Target, a NIPSNAP family containing protein: MKTIQLRTYTIVDGEFDAFLEWWKEWMPRVRAAAGFGIEFAYAVRESNQFVWAVSIEGDEAAFLELESTYMASEGRAEAFAGVPQRVAVSKVGFVEALA

Starting minibinder: GLYEEVKEALRELIEEVFEEFPNSSDPEARVKTFMRLLKEAIRENAGNLELVQAIIGAGAIIARQIKKGLSEEEILATLEKIVAEVLEDRSIY

Co-folded model of the target and the binder:
Amino acid sequence: MKTIQLRTYTIVDGEFDAFLEWWKEWMPRVRAAAGFGIEFAYAVRESNQFVWAVSIEGDEAAFLELESTYMASEGRAEAFAGVPQRVAVSKVGFVEALA
Amino acid sequence: GLYEEVKEALRELIEEVFEEFPNSSDPEARVKTFMRLLKEAIRENAGNLELVQAIIGAGAIIARQIKKGLSEEEILATLEKIVAEVLEDRSIY
């Protein structure tokens, strides 16, 4: 069983390229090291949005437990060290894959 | 509401960890127990995703404080600030 969490961000105006550089530098590596897969990651420049999804092999409870470990991890702390808040609005939720 | 629910959930976890390890010189044992209790709280509140996500975010900060060897009093003194910041900042995961 695969659990997928969709993450939809609206980026602070003027911060989009800096956000993308930071995300590309850190998130694939840090998420993979924690045990997550990345299903996709899309930059929607017309509306300053970034849409991506992370996944695990397991159910929602297992996902949230792994997320708690990830949020407390040294790798995540290093990735976010000194990083300004670039996400103005965030929506996060579990989704069902149809394709 | 949500602020009070998150704060009280985490206060209970902190107090339980320090009750179990009142004189421990091993912060790693406290962190390990805190993370186990945090995961239990996640399971108990399944179905309330907003609450669970806030508990995870604030819980991560508290876990780092425990790993650094902060006392129960030091951690509890910052609890309200931690919860407020997690709920306000909409942290990037």

All structures and changes in binding described here are computed predictions, not measurements.

## Variant 1

Binder Lys39 rests against target Glu65 and hydrogen-bonds to Thr69, while binder Arg90 grazes target Gln85. How would Lys39→Tyr/Arg90→Tyr change the interaction?

Prediction: It would weaken it, so the starting sequence remains the working design. Tyr39 keeps both contacts and Tyr90 meets target Ser90. Losing positive charge beside Glu65 may contribute.

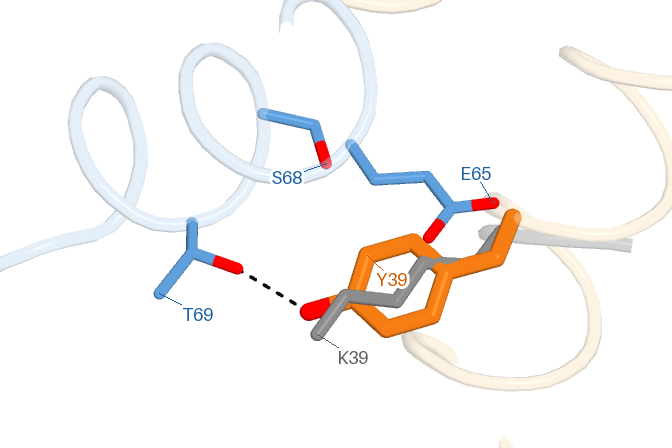
Lys39→Tyr near target Glu65, Ser68 and Thr69, with the old side chain gray, the new one orange and target residues blue. Dashes in these pictures mark polar contacts in a single prediction; some don't hold up in repeat predictions, and the text doesn't count them.

## Variant 2

Binder Ile42 contacts target Leu64, and binder Arg64 hydrogen-bonds to the target's Met71 backbone. If Ile42→Phe/Arg64→Lys were the only difference from the working design, would binding remain the same?

Prediction: No, it would decrease sharply. No reliable bound arrangement emerges; the ring may crowd the interface, or lysine may miss the backbone bond.

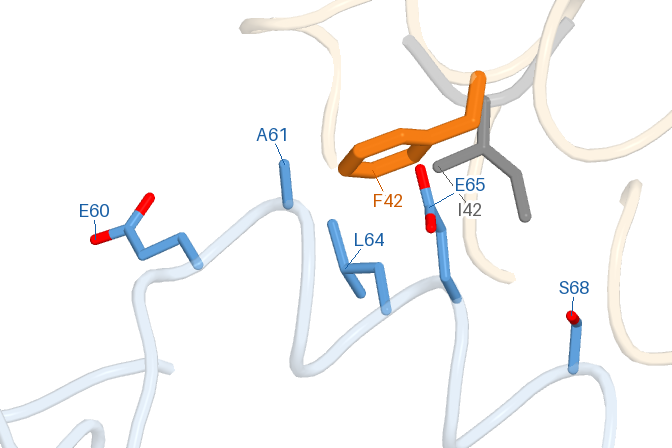
Ile42→Phe overlaid on the earlier pose, near target Leu64 and Glu65.

## Variant 3

In the binder's tail, Ile92 brushes target Tyr9 and Arg76. Would you keep Ile92→Glu or drop it?

Prediction: Either way; binding hardly shifts, and Ile92 stays. Glu92 hydrogen-bonds to target Arg7 and Tyr9 through its backbone, so the side chain may matter little.

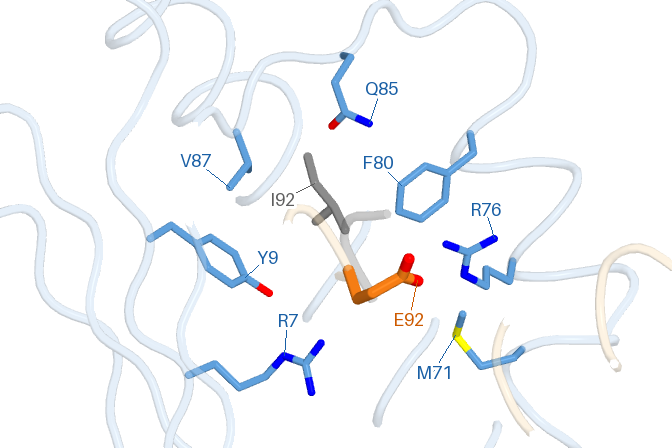
Ile92→Glu near target Arg7, Tyr9 and Arg76.

## Variant 4

Binder Ser91 skims target Arg76 and Gln85, while binder Tyr93 loosely touches a target patch including Tyr9, Met27 and Phe80. Statement: Ser91→Asn/Tyr93→Ile would impair recognition. True?

Prediction: Not true; recognition would improve, and both substitutions enter the working design. Asn91 meets target Gln85 and Val87. Ile93 nestles among target Tyr9, Trp22, Met27, Phe80 and Val87, and the tail gains backbone hydrogen bonds to target Tyr9 and Tyr70. Compact isoleucine plausibly suits this hydrophobic pocket, though either substitution could contribute.

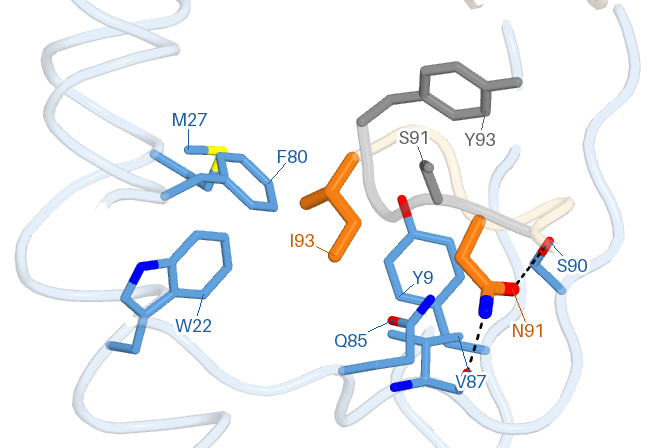
Ser91→Asn/Tyr93→Ile near target Tyr9, Trp22, Phe80 and Gln85.

## Variant 5

Binder Lys39 touches target Glu65 and Thr69, and binder Ile93 occupies the pocket. Categorise Lys39→Leu/Ile93→Asn: affinity-enhancing, affinity-reducing or affinity-neutral?

Prediction: Strongly affinity-reducing. The binder cannot be placed reliably. Polar asparagine probably suits the pocket poorly, and losing lysine may add to the cost.

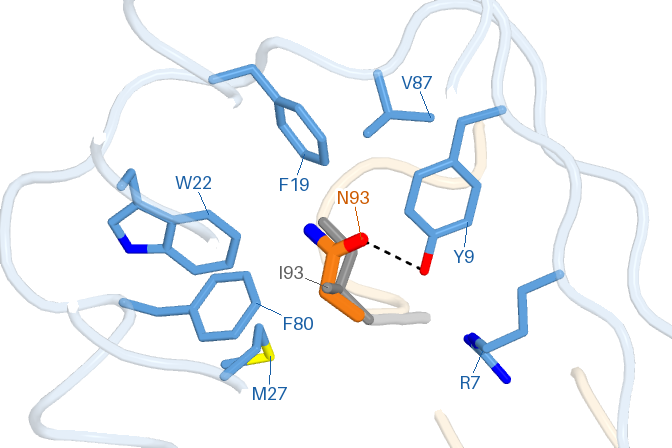
Ile93→Asn near target Tyr9, Trp22, Met27 and Phe80.

## Variant 6

Binder Ala60 lies against target Met71 and Ala72. How would Ala60→Leu change the interaction?

Prediction: It would weaken it greatly. The binding geometry becomes uncertain, suggesting that there is too little room for leucine against this target helix.

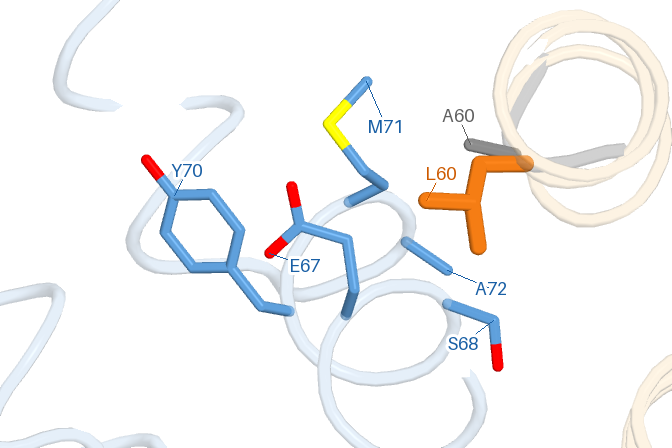
Ala60→Leu overlaid on the earlier pose, near target Met71 and Ala72.

## Variant 7

Binder Pro27 has no lasting target contact, while binder Asp89 hydrogen-bonds to target Gln85. With only Pro27→Ser/Asp89→Asn changed, would binding remain the same?

Prediction: No, it would increase, and both substitutions carry forward. Ser27 gains no partner and Asn89 only grazes Gln85, so the contacts don't explain the gain.

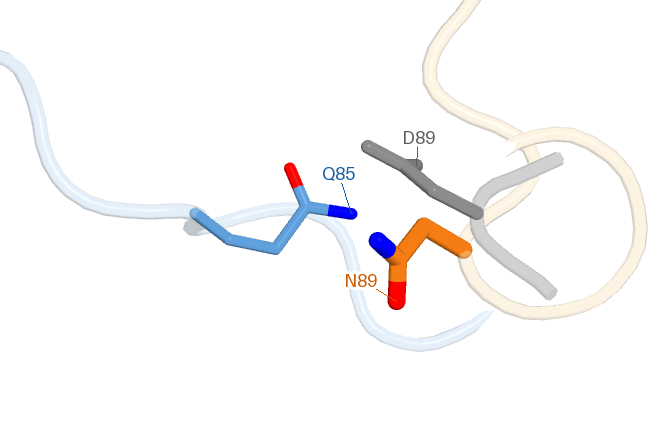
Asp89→Asn near target Gln85.

## Variant 8

Binder Asn91 now hydrogen-bonds to target Gln85, and binder Ile93 fills the pocket, with backbone bonds to target Tyr70 and Arg76. Would you keep Asn91→Leu/Ile93→Phe or drop it?

Prediction: Drop it; binding suffers badly. Leu91 loses its hydrogen bond, and Phe93 trades the pocket contacts for a backbone bond to target Arg7, perhaps because the ring fits poorly. Elsewhere, binder Arg64 bonds to target Met71, while binder Leu49 leaves target Phe94.

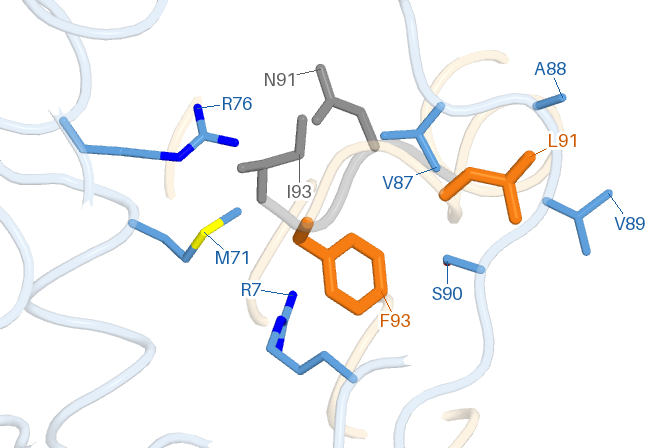
Asn91→Leu/Ile93→Phe near target Arg7, Arg76 and Val87, with the old binder overlaid on the new pose.

## Variant 9

Binder Leu38 brushes target Ser68, and binder Arg90 makes a backbone hydrogen bond to target Ser90. Statement: Leu38→Phe/Arg90→Gln would impair recognition. True?

Prediction: True, severely. Phe38 presses against Ser68, but Gln90 lacks the backbone bond and binder Lys39 stops packing against target Glu65. These losses may outweigh the added contact.

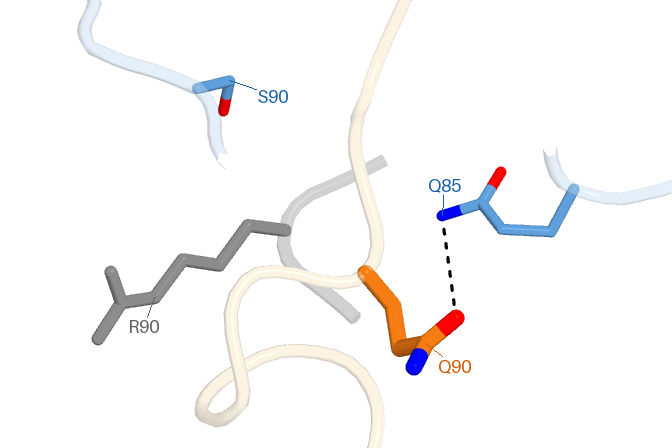
Arg90→Gln near target Gln85 and Ser90.

## Variant 10

Binder Lys39 lies along target Glu65 and hydrogen-bonds to Thr69. Is Lys39→Glu affinity-enhancing, affinity-reducing or affinity-neutral?

Prediction: Affinity-reducing. Glu39 still touches Glu65 but loses the hydrogen bond, and the neighbouring negative charges probably repel. A new contact between binder Gln53 and target Val92 does not compensate.

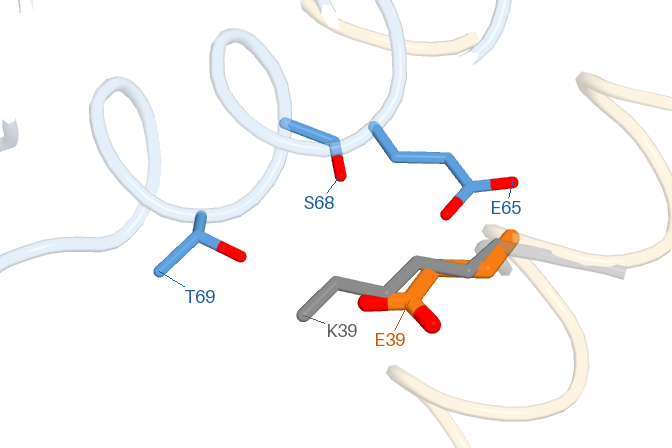
Lys39→Glu near target Glu65 and Thr69.

## Variant 11

Binder Gln53 lightly touches target Gln5, Leu64, Glu67 and Val92. How would Gln53→Tyr change the interaction?

Prediction: It would strengthen it, and Tyr53 joins the working design. It hydrogen-bonds to target Gln5, Arg7 and Glu67 and packs against Leu64 and Glu67. A rigid ring tipped with a hydroxyl seems to suit this partly polar site, even though binder Leu49 and Ile56 lose their packing with target Phe94 and Leu64, respectively.

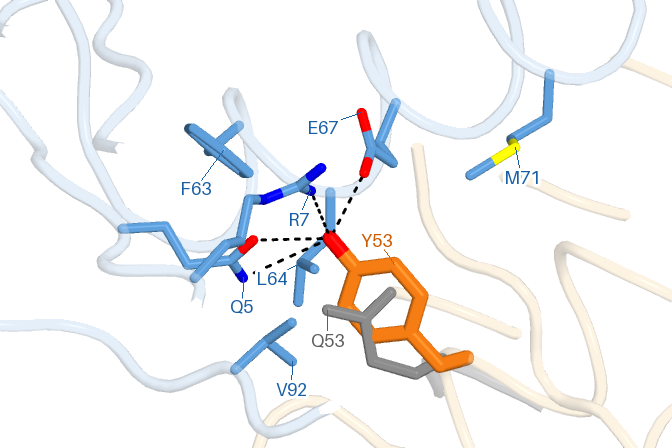
Gln53→Tyr near target Gln5, Arg7, Leu64 and Glu67.

## Variant 12

Binder Ile42 rests on target Leu64, and binder Ile93 sits in the pocket. If Ile42→Leu/Ile93→Tyr were the only difference, would binding remain the same?

Prediction: No, it would decrease. Leu42 scarcely reaches Leu64, Tyr93 packs against only target Tyr9, Phe80 and Val87, and the tail loses backbone bonds. Isoleucine's shape may fit better at either position or both.

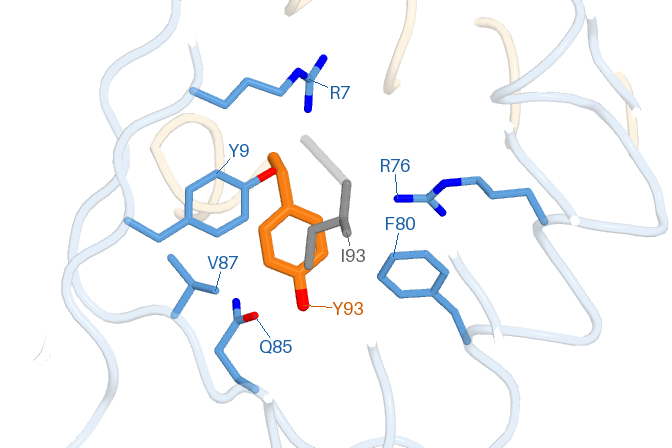
Ile93→Tyr near target Tyr9, Phe80 and Val87, with the old binder overlaid on the new pose.

## Variant 13

Ala9, in the binder's first helix, makes no consistent target contact. Would you keep Ala9→Ile or drop it?

Prediction: Either way; binding barely moves, and Ala9 stays. Ile9 is apparently too distant from the target to matter.

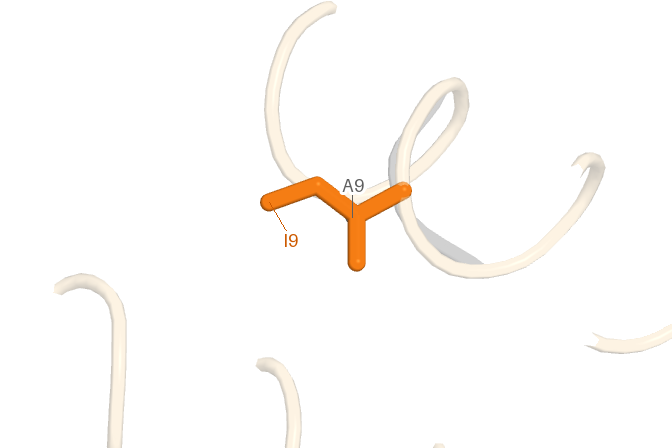
Ala9→Ile, with no target residue close enough to draw.

## Variant 14

Binder Ile42 sits against target Leu64. Statement: Ile42→Asp would impair recognition. True?

Prediction: True; recognition would be greatly impaired. No dependable complex emerges, probably because a short, charged side chain cannot replace hydrophobic packing against leucine.

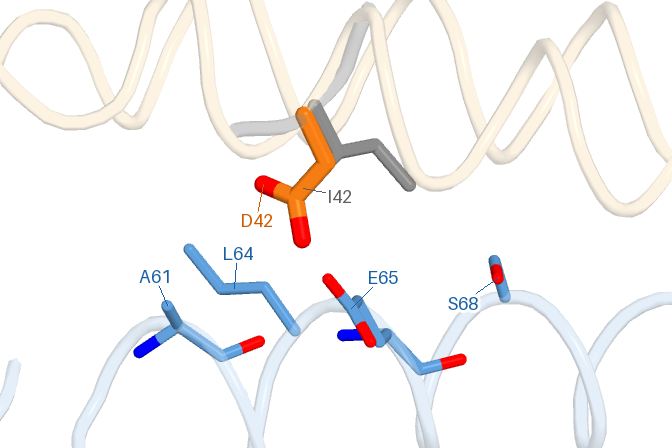
Ile42→Asp overlaid on the earlier pose, near target Leu64 and Glu65.

## Variant 15

Binder Glu5 has no regular target partner. Categorise Glu5→Lys: affinity-enhancing, affinity-reducing or affinity-neutral?

Prediction: Affinity-neutral, so Glu5 stays. Lys5 finds no partner either. Binder Arg90 loses its backbone bond to target Ser90 at no evident cost, suggesting that this bond is dispensable.

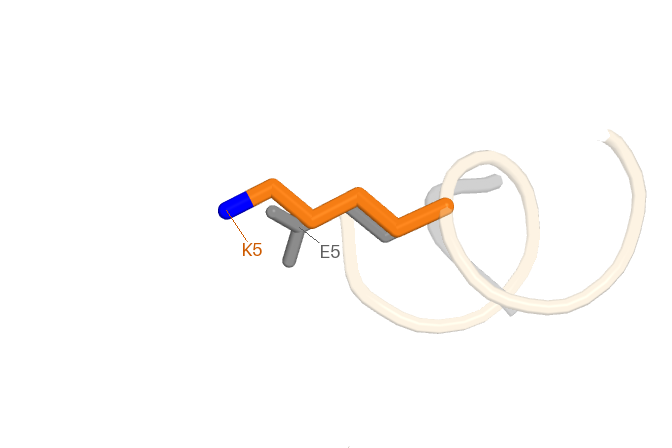
Glu5→Lys, with no target residue close enough to draw.

## Variant 16

Binder Glu40 does not steadily engage the target. How would Glu40→Lys change the interaction?

Prediction: It likely wouldn't change it, and Glu40 stays. Lys40 also makes no lasting contact, which may explain why charge reversal is tolerated here but not at position 39.

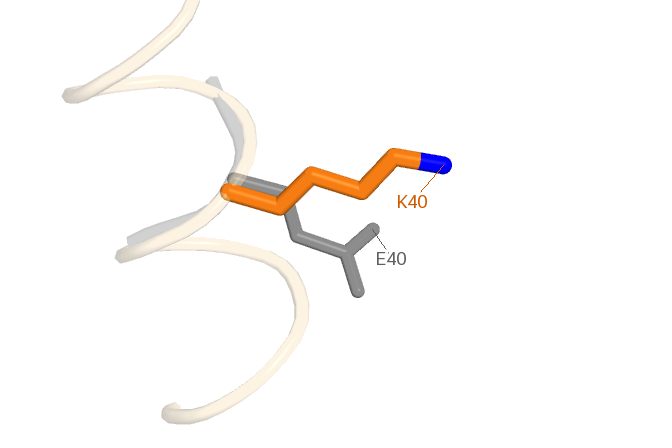
Glu40→Lys, with no target residue close enough to draw.

## Variant 17

Binder Gly47 sits in a loop without a stable target contact, and binder Ala63 grazes target Ala72. With only Gly47→Ser/Ala63→Val changed, would binding remain the same?

Prediction: Yes, roughly, and neither substitution is adopted. Neither new residue holds a target contact, so little seems to be gained or lost.

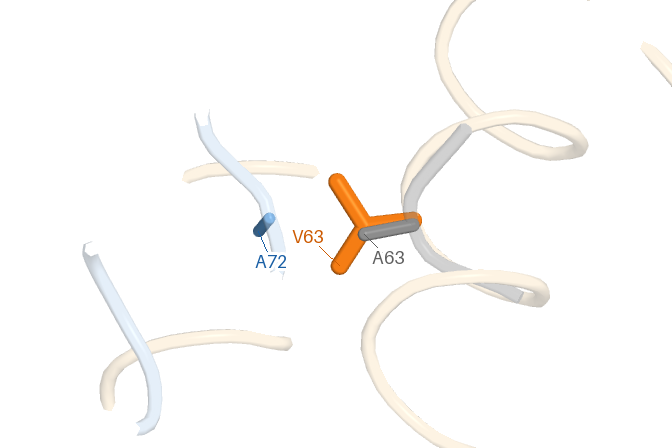
Ala63→Val near target Ala72.

## What the predictions favor

The best design combines Pro27→Ser/Gln53→Tyr/Asp89→Asn/Ser91→Asn/Tyr93→Ile and is predicted to bind far better than the start, through a confidently modelled interface.

Its sequence: GLYEEVKEALRELIEEVFEEFPNSSDSEARVKTFMRLLKEAIRENAGNLELVYAIIGAGAIIARQIKKGLSEEEILATLEKIVAEVLENRNII

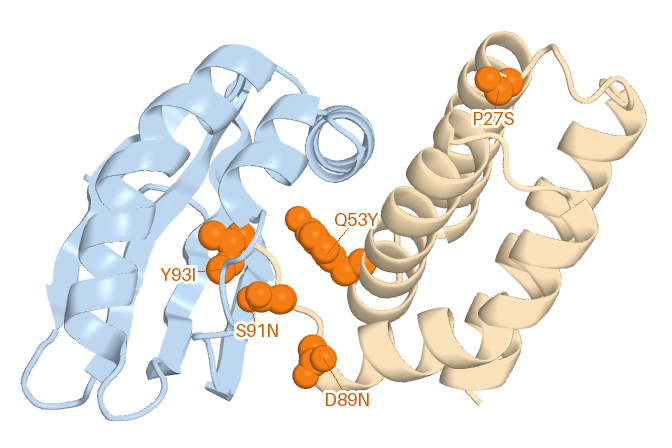
The final complex, with the target pale blue, the binder pale orange and side chains that differ from the start as orange spheres.

Along the target helix spanning Leu64 to Ala72, the predictions favor a close-fitting hydrophobic binder face, with isoleucine at 42 and small alanine at 60, accompanied by Met35, Leu49, Val52 and Ile56, which are never varied. They also favor tyrosine at 53, linking target Gln5, Arg7 and Glu67, and lysine at 39 beside target Glu65. Binder Arg43 and Lys67, also unvaried, form salt bridges with target Glu65 and Glu74, respectively.

In the binder's tail, they favor backbone hydrogen bonds and compact, hydrophobic Ile93 in the pocket around target Trp22 and Phe80, although position 93 is never changed alone.

The predictions argue against acidic residues at binder positions 39 and 42, bulk at 60 and, less certainly, aromatic or polar residues at 93.